# Nanobody designs against EsiB

The target is the bacterial secretory immunoglobulin A-binding protein EsiB.

Target sequence: MQMPSDDSLARRIESLRFAAEDGHVESMFLLGTAYAQGKGVPRDDALAARWFHQAARKGHARARTSLAYLYSVGRGVRRDPVLAYVLLSQAVAEGDPLARDLIVRLRRCLTPQQLKEAEKRVAKQLAGTR

Starting nanobody, numbered sequentially along the chain: QVQLQESGGGLVQAGGSLRLSCAASERMGSNAVMGWFRQGPGKEREFAAAIIWSGGSTYYADSVKGRFTISRDNDKNTVYLQMNSLKPDDTAVYYCAAVELNIFGSVSDEYSYDYWGQGTQVTVSS

Backbone model:
């Protein structure tokens, strides 16, 4: 099979938009990835973050990981590595193996104060959700 | 450029087993994903299985869980798909695919994969 054409990608994006607007969580995530990469649409990191957020609210673990990455580097959102850590912790709890790898790398980039704040917020979150 | 070469397809009776192989032309990076998609007669191509190279995490379509096992050999840059308890509905061209998984990819979405093999036919007779 040949690589998808631009027309094929455009039709895929339209289908994803319809399904995502109809509440299909996997389509929300995939539409977010298309905007984050500029595949079939011009790249739009803010819109990617919004779609990832909607999918994450509905329990999509990889979408939460993707959103955390955007916060960690400040793409489409104001950079917030503490929030990124909190989001990655949630995605780890939801079973995303990529989040386990990324949280280790993000930890090395936090200052000691940022790490202390992030772990405090994670602990508070866990106490509140029990 | 990564090139993928599948082997191991063929004709098998229902209830039988086959093992597919896919060799990559270059060493896979730690974040690489290799997987298998299949396209049955008159059907759209669908995800079957994938493995993340570094941690060995595996993913399966519901239709193959418990019957198919994906594995890898780091030294040979090769993934295997062990297919057991084969059914006529498993008849398809099986494609190997690969990508360096970025944060925005999905292992089950064919549009996330950058490199594709040419496919190997599996036919399951009744």
């Amino acid at each position: 099979m040949q690589m998808p054409s631009d027309d094929s990608l455009a039709r895929r994006i339209e289908s994803l938009r319809f399904a995502a607007e109809d509440g299909h969580v996997e389509s929300m995530f995939l539409l977010g990835t298309a905007y984050a990469q500029g595949k079939g649409v011009p790249r739009d990191d803010a819109l990617a973050a919004r779609w990832f957020h909607q999918a994450a609210r509905k329990g999509h673990a990889r979408a939460r990981t993707s959103l955390a990455y955007l916060y960690s580097v400040g793409r489409g959102v104001r950079r917030d590595p503490v929030l990124a850590y909190v989001l990655l912790s949630q995605a780890v709890a939801e079973g995303d193996p990529l989040a386990r790898d990324l949280i280790v790398r993000l930890r090395r980039c936090l200052t000691p104060q940022q790490l202390k704040e992030a772990e405090k917020r994670v602990a508070k979150q866990l106490a509140g959700t029990r | 450029q990564v090139q993928l070469q599948e082997s191991g397809g063929g004709l098998v009776q229902a209830g039988g087993s086959l093992r597919l192989s896919c060799a990559a032309s270059e060493r896979m990076g730690s974040n690489a994903v290799m997987g298998w998609f299949r396209q049955g007669p008159g059907k759209e191509r669908e995800f079957a299985a994938a493995i993340i190279w570094s941690g060995g995490s595996t993913y399966y379509a519901d239709s193959v869980k418990g019957r198919f096992t994906i594995s890898r050999d780091n030294d040979k840059n090769t993934v295997y798909l062990q297919m057991n308890s084969l059914k006529p509905d498993d008849t398809a061209v099986y494609y190997c695919a690969a990508v360096e998984l970025n944060i925005f990819g999905s292992v089950s979405d064919e549009y996330s994969y950058d490199y594709w093999g040419q496919g190997t036919q599996v036919t399951v007779s009744s």

All structures and binding outcomes here come from computation, not measurement.

1. What does D114V do in CDR3? The design ranks about level with its parent, the starting nanobody, which stays. Asp114 only grazes the target's Met3 and Lys39, so there seems little to lose. Valine makes no lasting contact, while the binder's Leu101 gains packing on EsiB's Leu98.

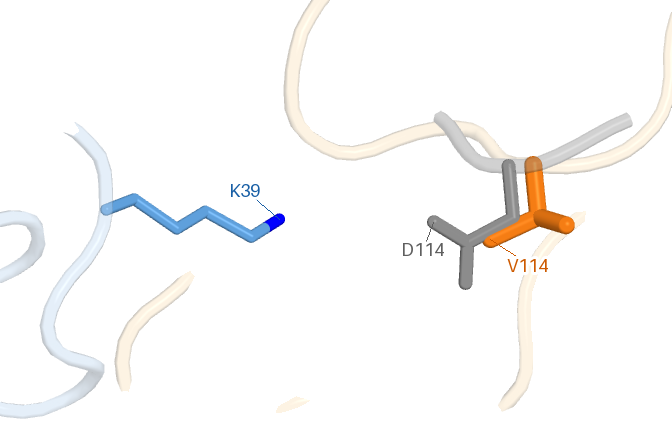
D114V beside target Lys39, with the old side chain gray, the new one orange and the target blue. Only one of the repeated predictions is pictured each time, with dashes for its possible hydrogen bonds; only those that persist from model to model count as bonds in the text.

2. How does N31S in CDR1 fare with S108T and Y111D in CDR3? The design ranks far lower and is dropped. In the parent, Tyr111 packs against the target's Pro4, Leu9 and Arg12, while Asn31 and Ser108 merely brush EsiB's Arg105 and Glu26, respectively. No reliable binding arrangement emerges afterwards. Losing the tyrosine is the likeliest cause, though this design cannot isolate it.

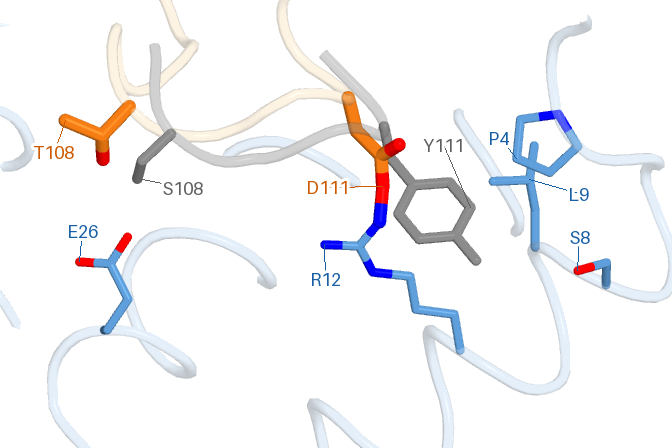
Y111D and S108T with target Pro4, Leu9, Arg12 and Glu26.

3. What follows from S57V in CDR2? Predicted binding is essentially unchanged, and serine stays. Both side chains rest on the target's Pro97. The binder's Phe104 gains a backbone hydrogen bond to EsiB's Thr33, without evident benefit.

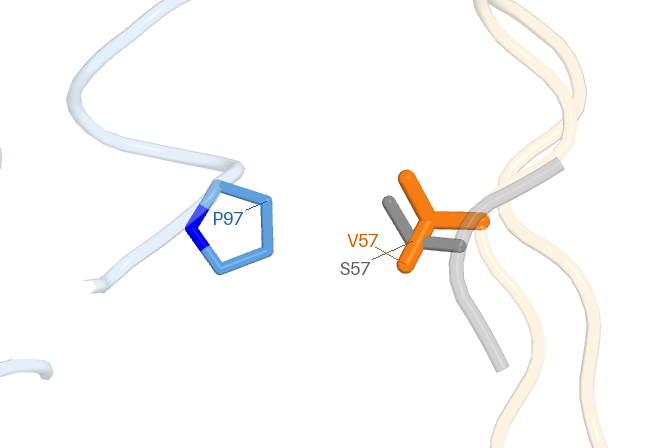
S57V beside target Pro97.

4. What does Y111D do alone? It is predicted to weaken binding greatly and is discarded. The nanobody can no longer be placed with confidence. Small, charged aspartate probably cannot replace an aromatic ring against the target's nonpolar Pro4 and Leu9, even with positive Arg12 nearby.

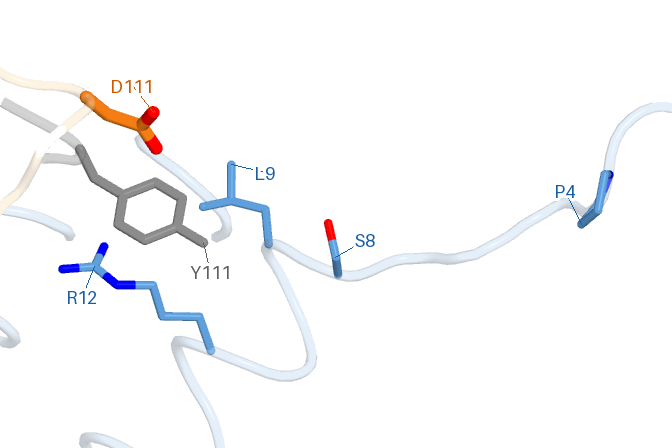
Y111D with target Pro4, Ser8, Leu9 and Arg12.

5. How does N31L in CDR1 compare? The modelled interface improves, making this the parent. Asparagine skims the target's Arg105, whereas leucine packs against its Leu102, plausibly a better hydrophobic match. The binder also gains hydrogen bonds from Ser30 to EsiB's Arg105 and, through backbone, from Tyr111 to Lys39, while its Trp116 meets target Met3.

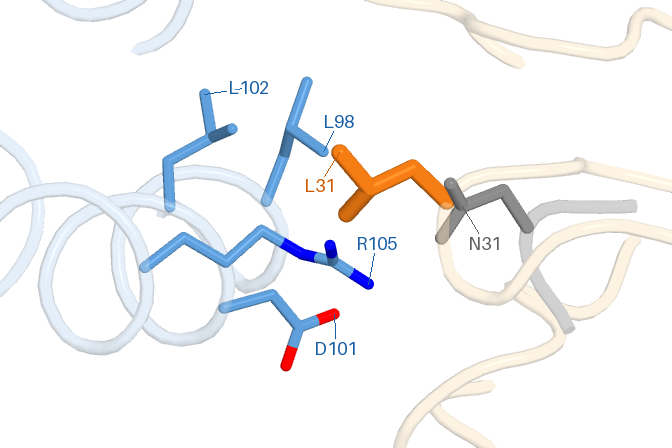
N31L with target Leu98, Asp101, Leu102 and Arg105.

6. What happens with D109R in CDR3? The design ranks far lower, so aspartate stays. Asp109 forms a salt bridge with the target's Arg12, and arginine yields no dependable model of the complex. Exchanging attraction for repulsion is the likely reason.

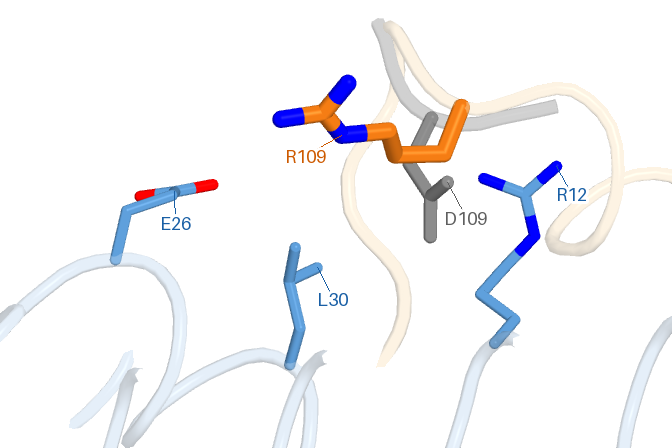
D109R with target Arg12, Glu26 and Leu30.

7. What is the effect of N102A in CDR3? It is predicted to strengthen binding and is carried forward. Both residues only brush the target's Arg62 and Leu98, so their own contacts do not explain the gain. The binder's Ile103 newly packs against EsiB's Thr65, suggesting that a smaller neighbour lets the loop settle.

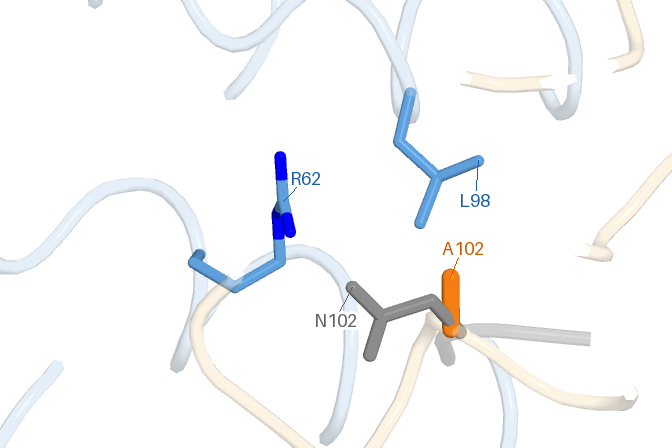
N102A with target Arg62 and Leu98.

8. How does the nanobody respond to Y111G? The modelled interface deteriorates sharply, and the parent stands. Tyr111 covers the target's Pro4, Leu9 and Arg12, with a hydrogen bond to Ser8 and a backbone one to Lys39. Glycine, having no side chain, keeps only a faint touch on Lys39, probably leaving that patch bare. Elsewhere, binder Tyr59 gains packing on target Pro97, and binder Ile103 loses it on Ser66.

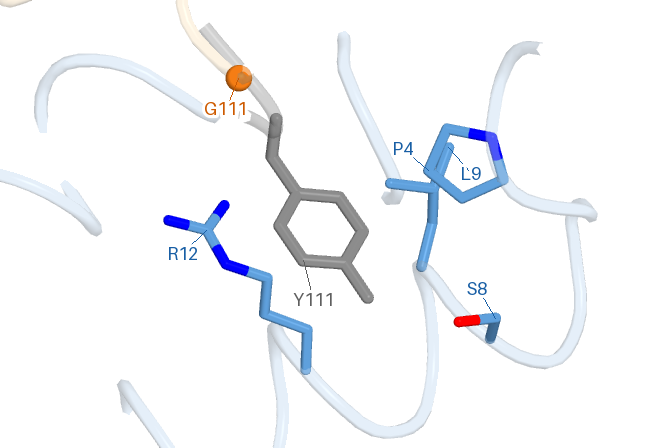
Y111G with target Pro4, Ser8, Leu9 and Arg12.

9. What about Y111R with D114N, both in CDR3? The pair ranks far lower and is set aside. Arg111 loses the target's Pro4, Ser8 and Leu9 and puts a positive charge against its Arg12. Two salt bridges vanish, from binder Asp109 to Arg12 and from the parent's Asp114 to EsiB's Lys39. Lost packing and mismatched charge probably both contribute.

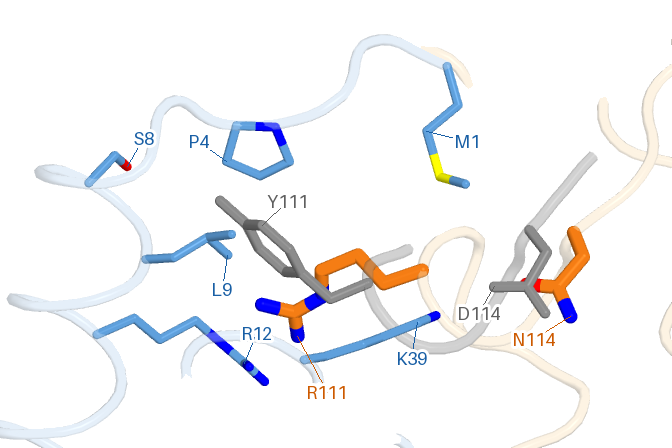
Y111R and D114N with target Pro4, Leu9, Arg12 and Lys39.

10. Where do the CDR3 replacements G105Q, Y111V and S112T lead? They are predicted to weaken binding greatly, and none is kept. Val111 holds the target's Arg12 and Lys39 but loses Pro4, Ser8 and Leu9. Gln105, like glycine, touches EsiB only lightly, and Thr112 turns a glancing contact with Lys39 into a backbone hydrogen bond. Valine's short reach is the main suspect.

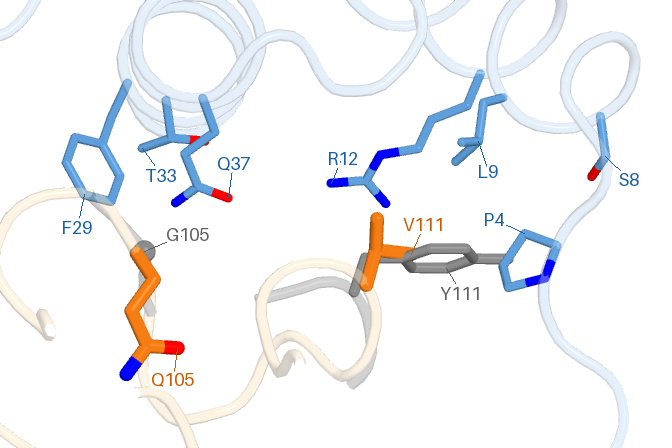
Y111V and G105Q with target Pro4, Leu9, Arg12, Phe29, Thr33 and Gln37.

11. What comes of F104Y in CDR3? The design ranks lower, so phenylalanine remains. Phe104 nestles among the target's Thr33, Ala36, Gln37, Phe52, Ser66, Tyr69, Leu70 and Arg75. Tyrosine hydrogen-bonds to Arg75 but retains packing only with Ala36, Gln37 and Tyr69. Its hydroxyl apparently costs more in fit than the bond repays.

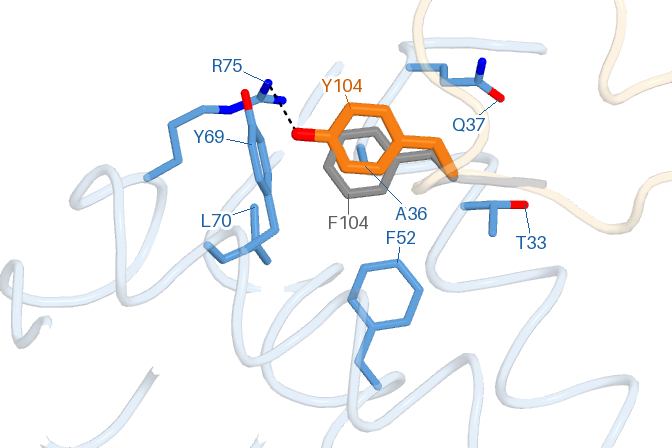
F104Y with target Ala36, Gln37, Phe52, Tyr69, Leu70 and Arg75.

12. How do S106Q, Y111G and D114W fare in CDR3? They rank far lower and are dropped. With no trustworthy placement, the parent's Tyr111 packing, Asp114's salt bridge to target Lys39 and Ser106's light touch on target Glu26 and Phe29 cannot be traced. Y111G, damaging alone, could account for this.

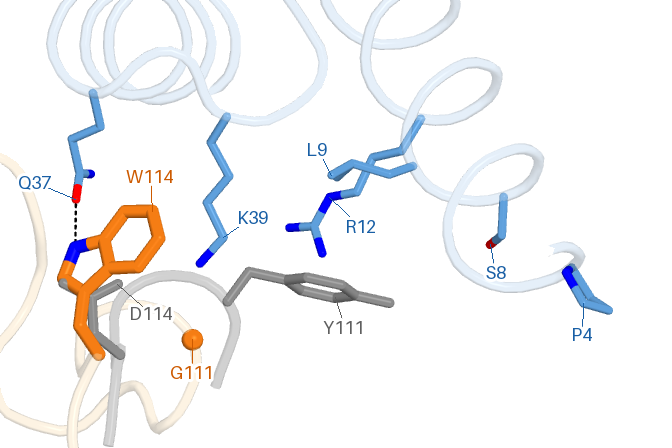
Y111G and D114W with target Pro4, Leu9, Arg12 and Lys39.

13. What does G105M do in CDR3? The ranking hardly moves, and glycine stays. Methionine skims the target's Phe29, Thr33 and Arg62 as glycine does, plus Gln37, while binder Ile103 loses its packing on Thr65. There seems to be room for a side chain but little for it to grip.

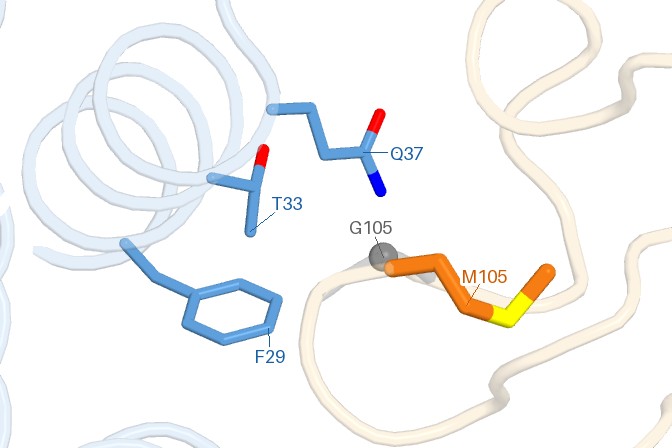
G105M with target Phe29, Thr33 and Gln37.

14. What if S106G accompanies Y111R? The pair is predicted to weaken binding severely, leaving the parent in place. The complex is too uncertain to read contacts from. Ser106 has only marginal contact with target Glu26 and Phe29 to lose, so the likelier cause is trading tyrosine's ring for a positive charge near EsiB's Arg12.

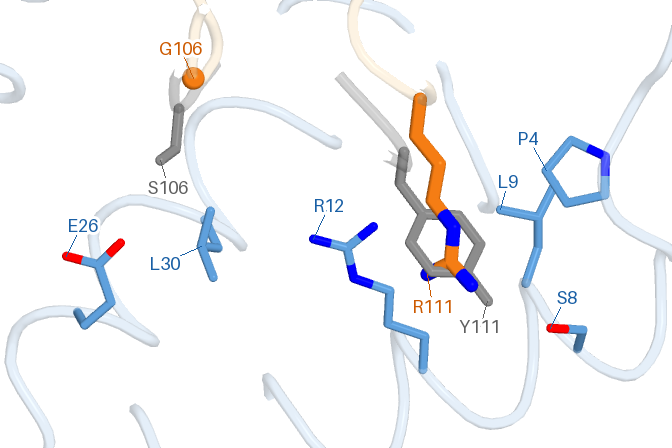
Y111R and S106G with target Pro4, Leu9, Arg12 and Glu26.

15. How do S57T in CDR2 and V107T in CDR3 compare? The design ranks higher and becomes the parent. Thr57 packs against target Pro97, which serine only grazes by now, and binder Ile52 joins it, although binder Leu31 loses its packing on Leu102. Neither residue at 107 makes steady contact. Covering the proline's nonpolar ring may help, but valine packed there without benefit, and neither replacement is tested alone.

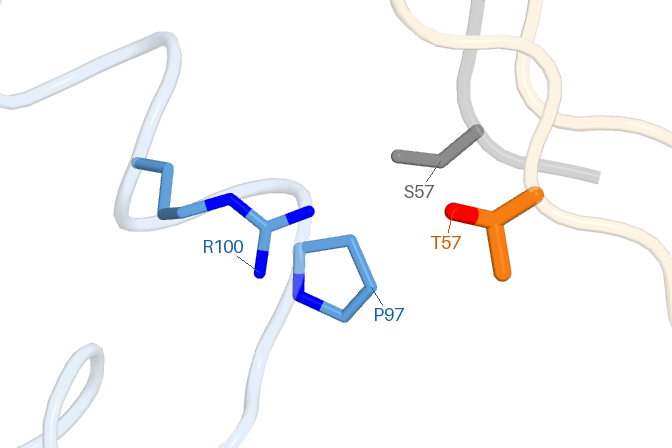
S57T with target Pro97 and Arg100.

16. What follows from A32G in CDR1? Predicted binding stays about the same, and alanine is retained. Neither residue engages EsiB steadily, so the methyl group appears to matter little.

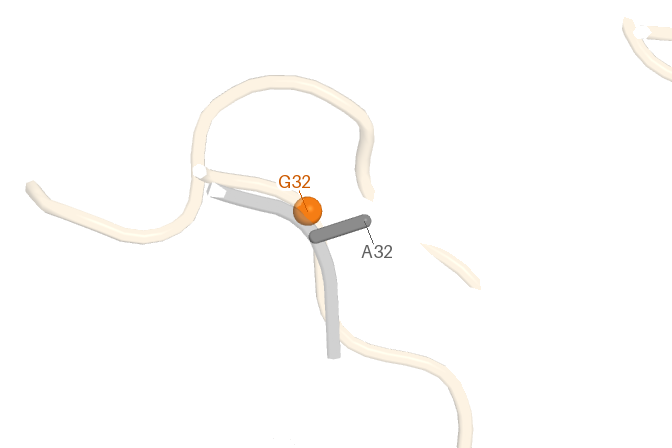
A32G, with no target residue near enough to draw.

17. What does M28I in CDR1 do alongside E100M and L101S in CDR3? The modelled interface improves, and all three are kept. None of the new residues holds a target contact, and Leu101's faint touch on EsiB's Tyr69 disappears. Binder Ser30 gains a hydrogen bond to target Asp101, and Leu31 gains packing on EsiB's Leu98 and Asp101. Meanwhile the binder's Ile52, Ser54 and Ile103 lose contacts with Leu98, Asp101 and Thr65, respectively. The benefit seems indirect and cannot be assigned to one replacement.

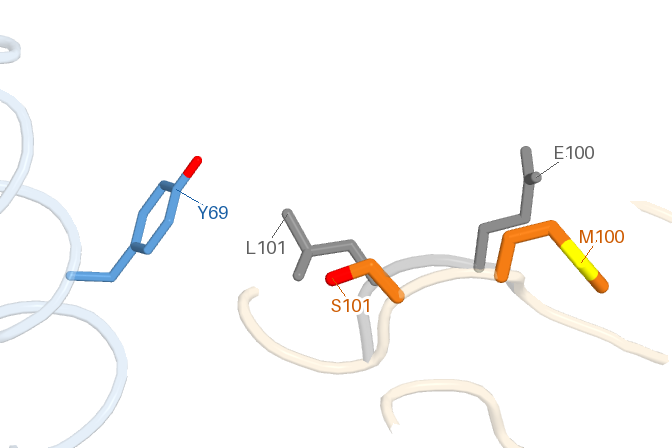
L101S and E100M with target Tyr69.

18. How does L31P in CDR1 fare with Y111V and S112H in CDR3? The design ranks far lower and is rejected. Proline gives up leucine's packing on the target's Leu98, Asp101, Leu102 and Arg105. Val111 loses EsiB's Pro4 and Ser8, while His112 only brushes its Gln37 and Lys39. Hydrogen bonds from binder Ser30 to Asp101 and binder Ala102 to Arg62 also go. Disturbing two patches probably compounds the cost.

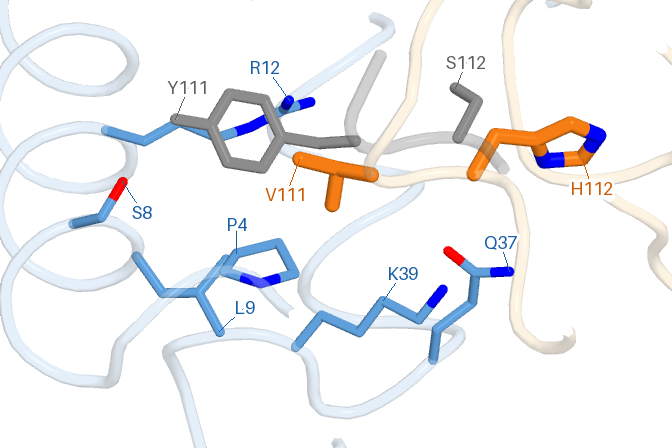
Y111V and S112H with target Pro4, Ser8, Leu9, Arg12 and Lys39.

The best overall is design 17, which ranks far higher than the start and has a confidently predicted interface. It carries M28I, N31L, S57T, E100M, L101S, N102A and V107T.

Final sequence: QVQLQESGGGLVQAGGSLRLSCAASERIGSLAVMGWFRQGPGKEREFAAAIIWSGGTTYYADSVKGRFTISRDNDKNTVYLQMNSLKPDDTAVYYCAAVMSAIFGSTSDEYSYDYWGQGTQVTVSS

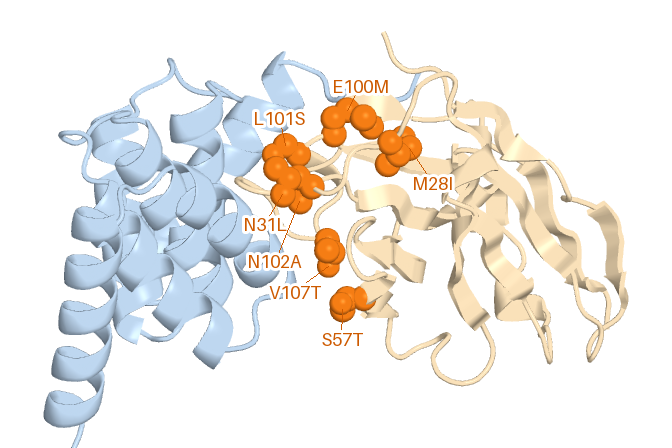
The final complex, with EsiB pale blue, the nanobody pale orange and side chains that differ from the start as orange spheres.

Against EsiB, the predictions favor an interface carried by CDR3. They prefer phenylalanine over tyrosine at 104, in the pocket lined by target Phe52, Tyr69 and Leu70. They favor tyrosine's ring and hydroxyl at 111, over target Pro4, Ser8, Leu9 and Arg12, and a negative charge at 109 to pair with that arginine. The binder's Ile103, never replaced, adds hydrophobic packing on target Tyr69, Leu98 and Leu102. Its Asp114 pairs with target Lys39, though valine is tolerated there in the starting design.

Around this core, the predictions favor hydrophobic leucine at 31 and small alanine at 102, with less certain support for threonine at 57 against target Pro97. They disfavor positive charge facing EsiB's Arg12 and every tested design that gives up the binder's Tyr111.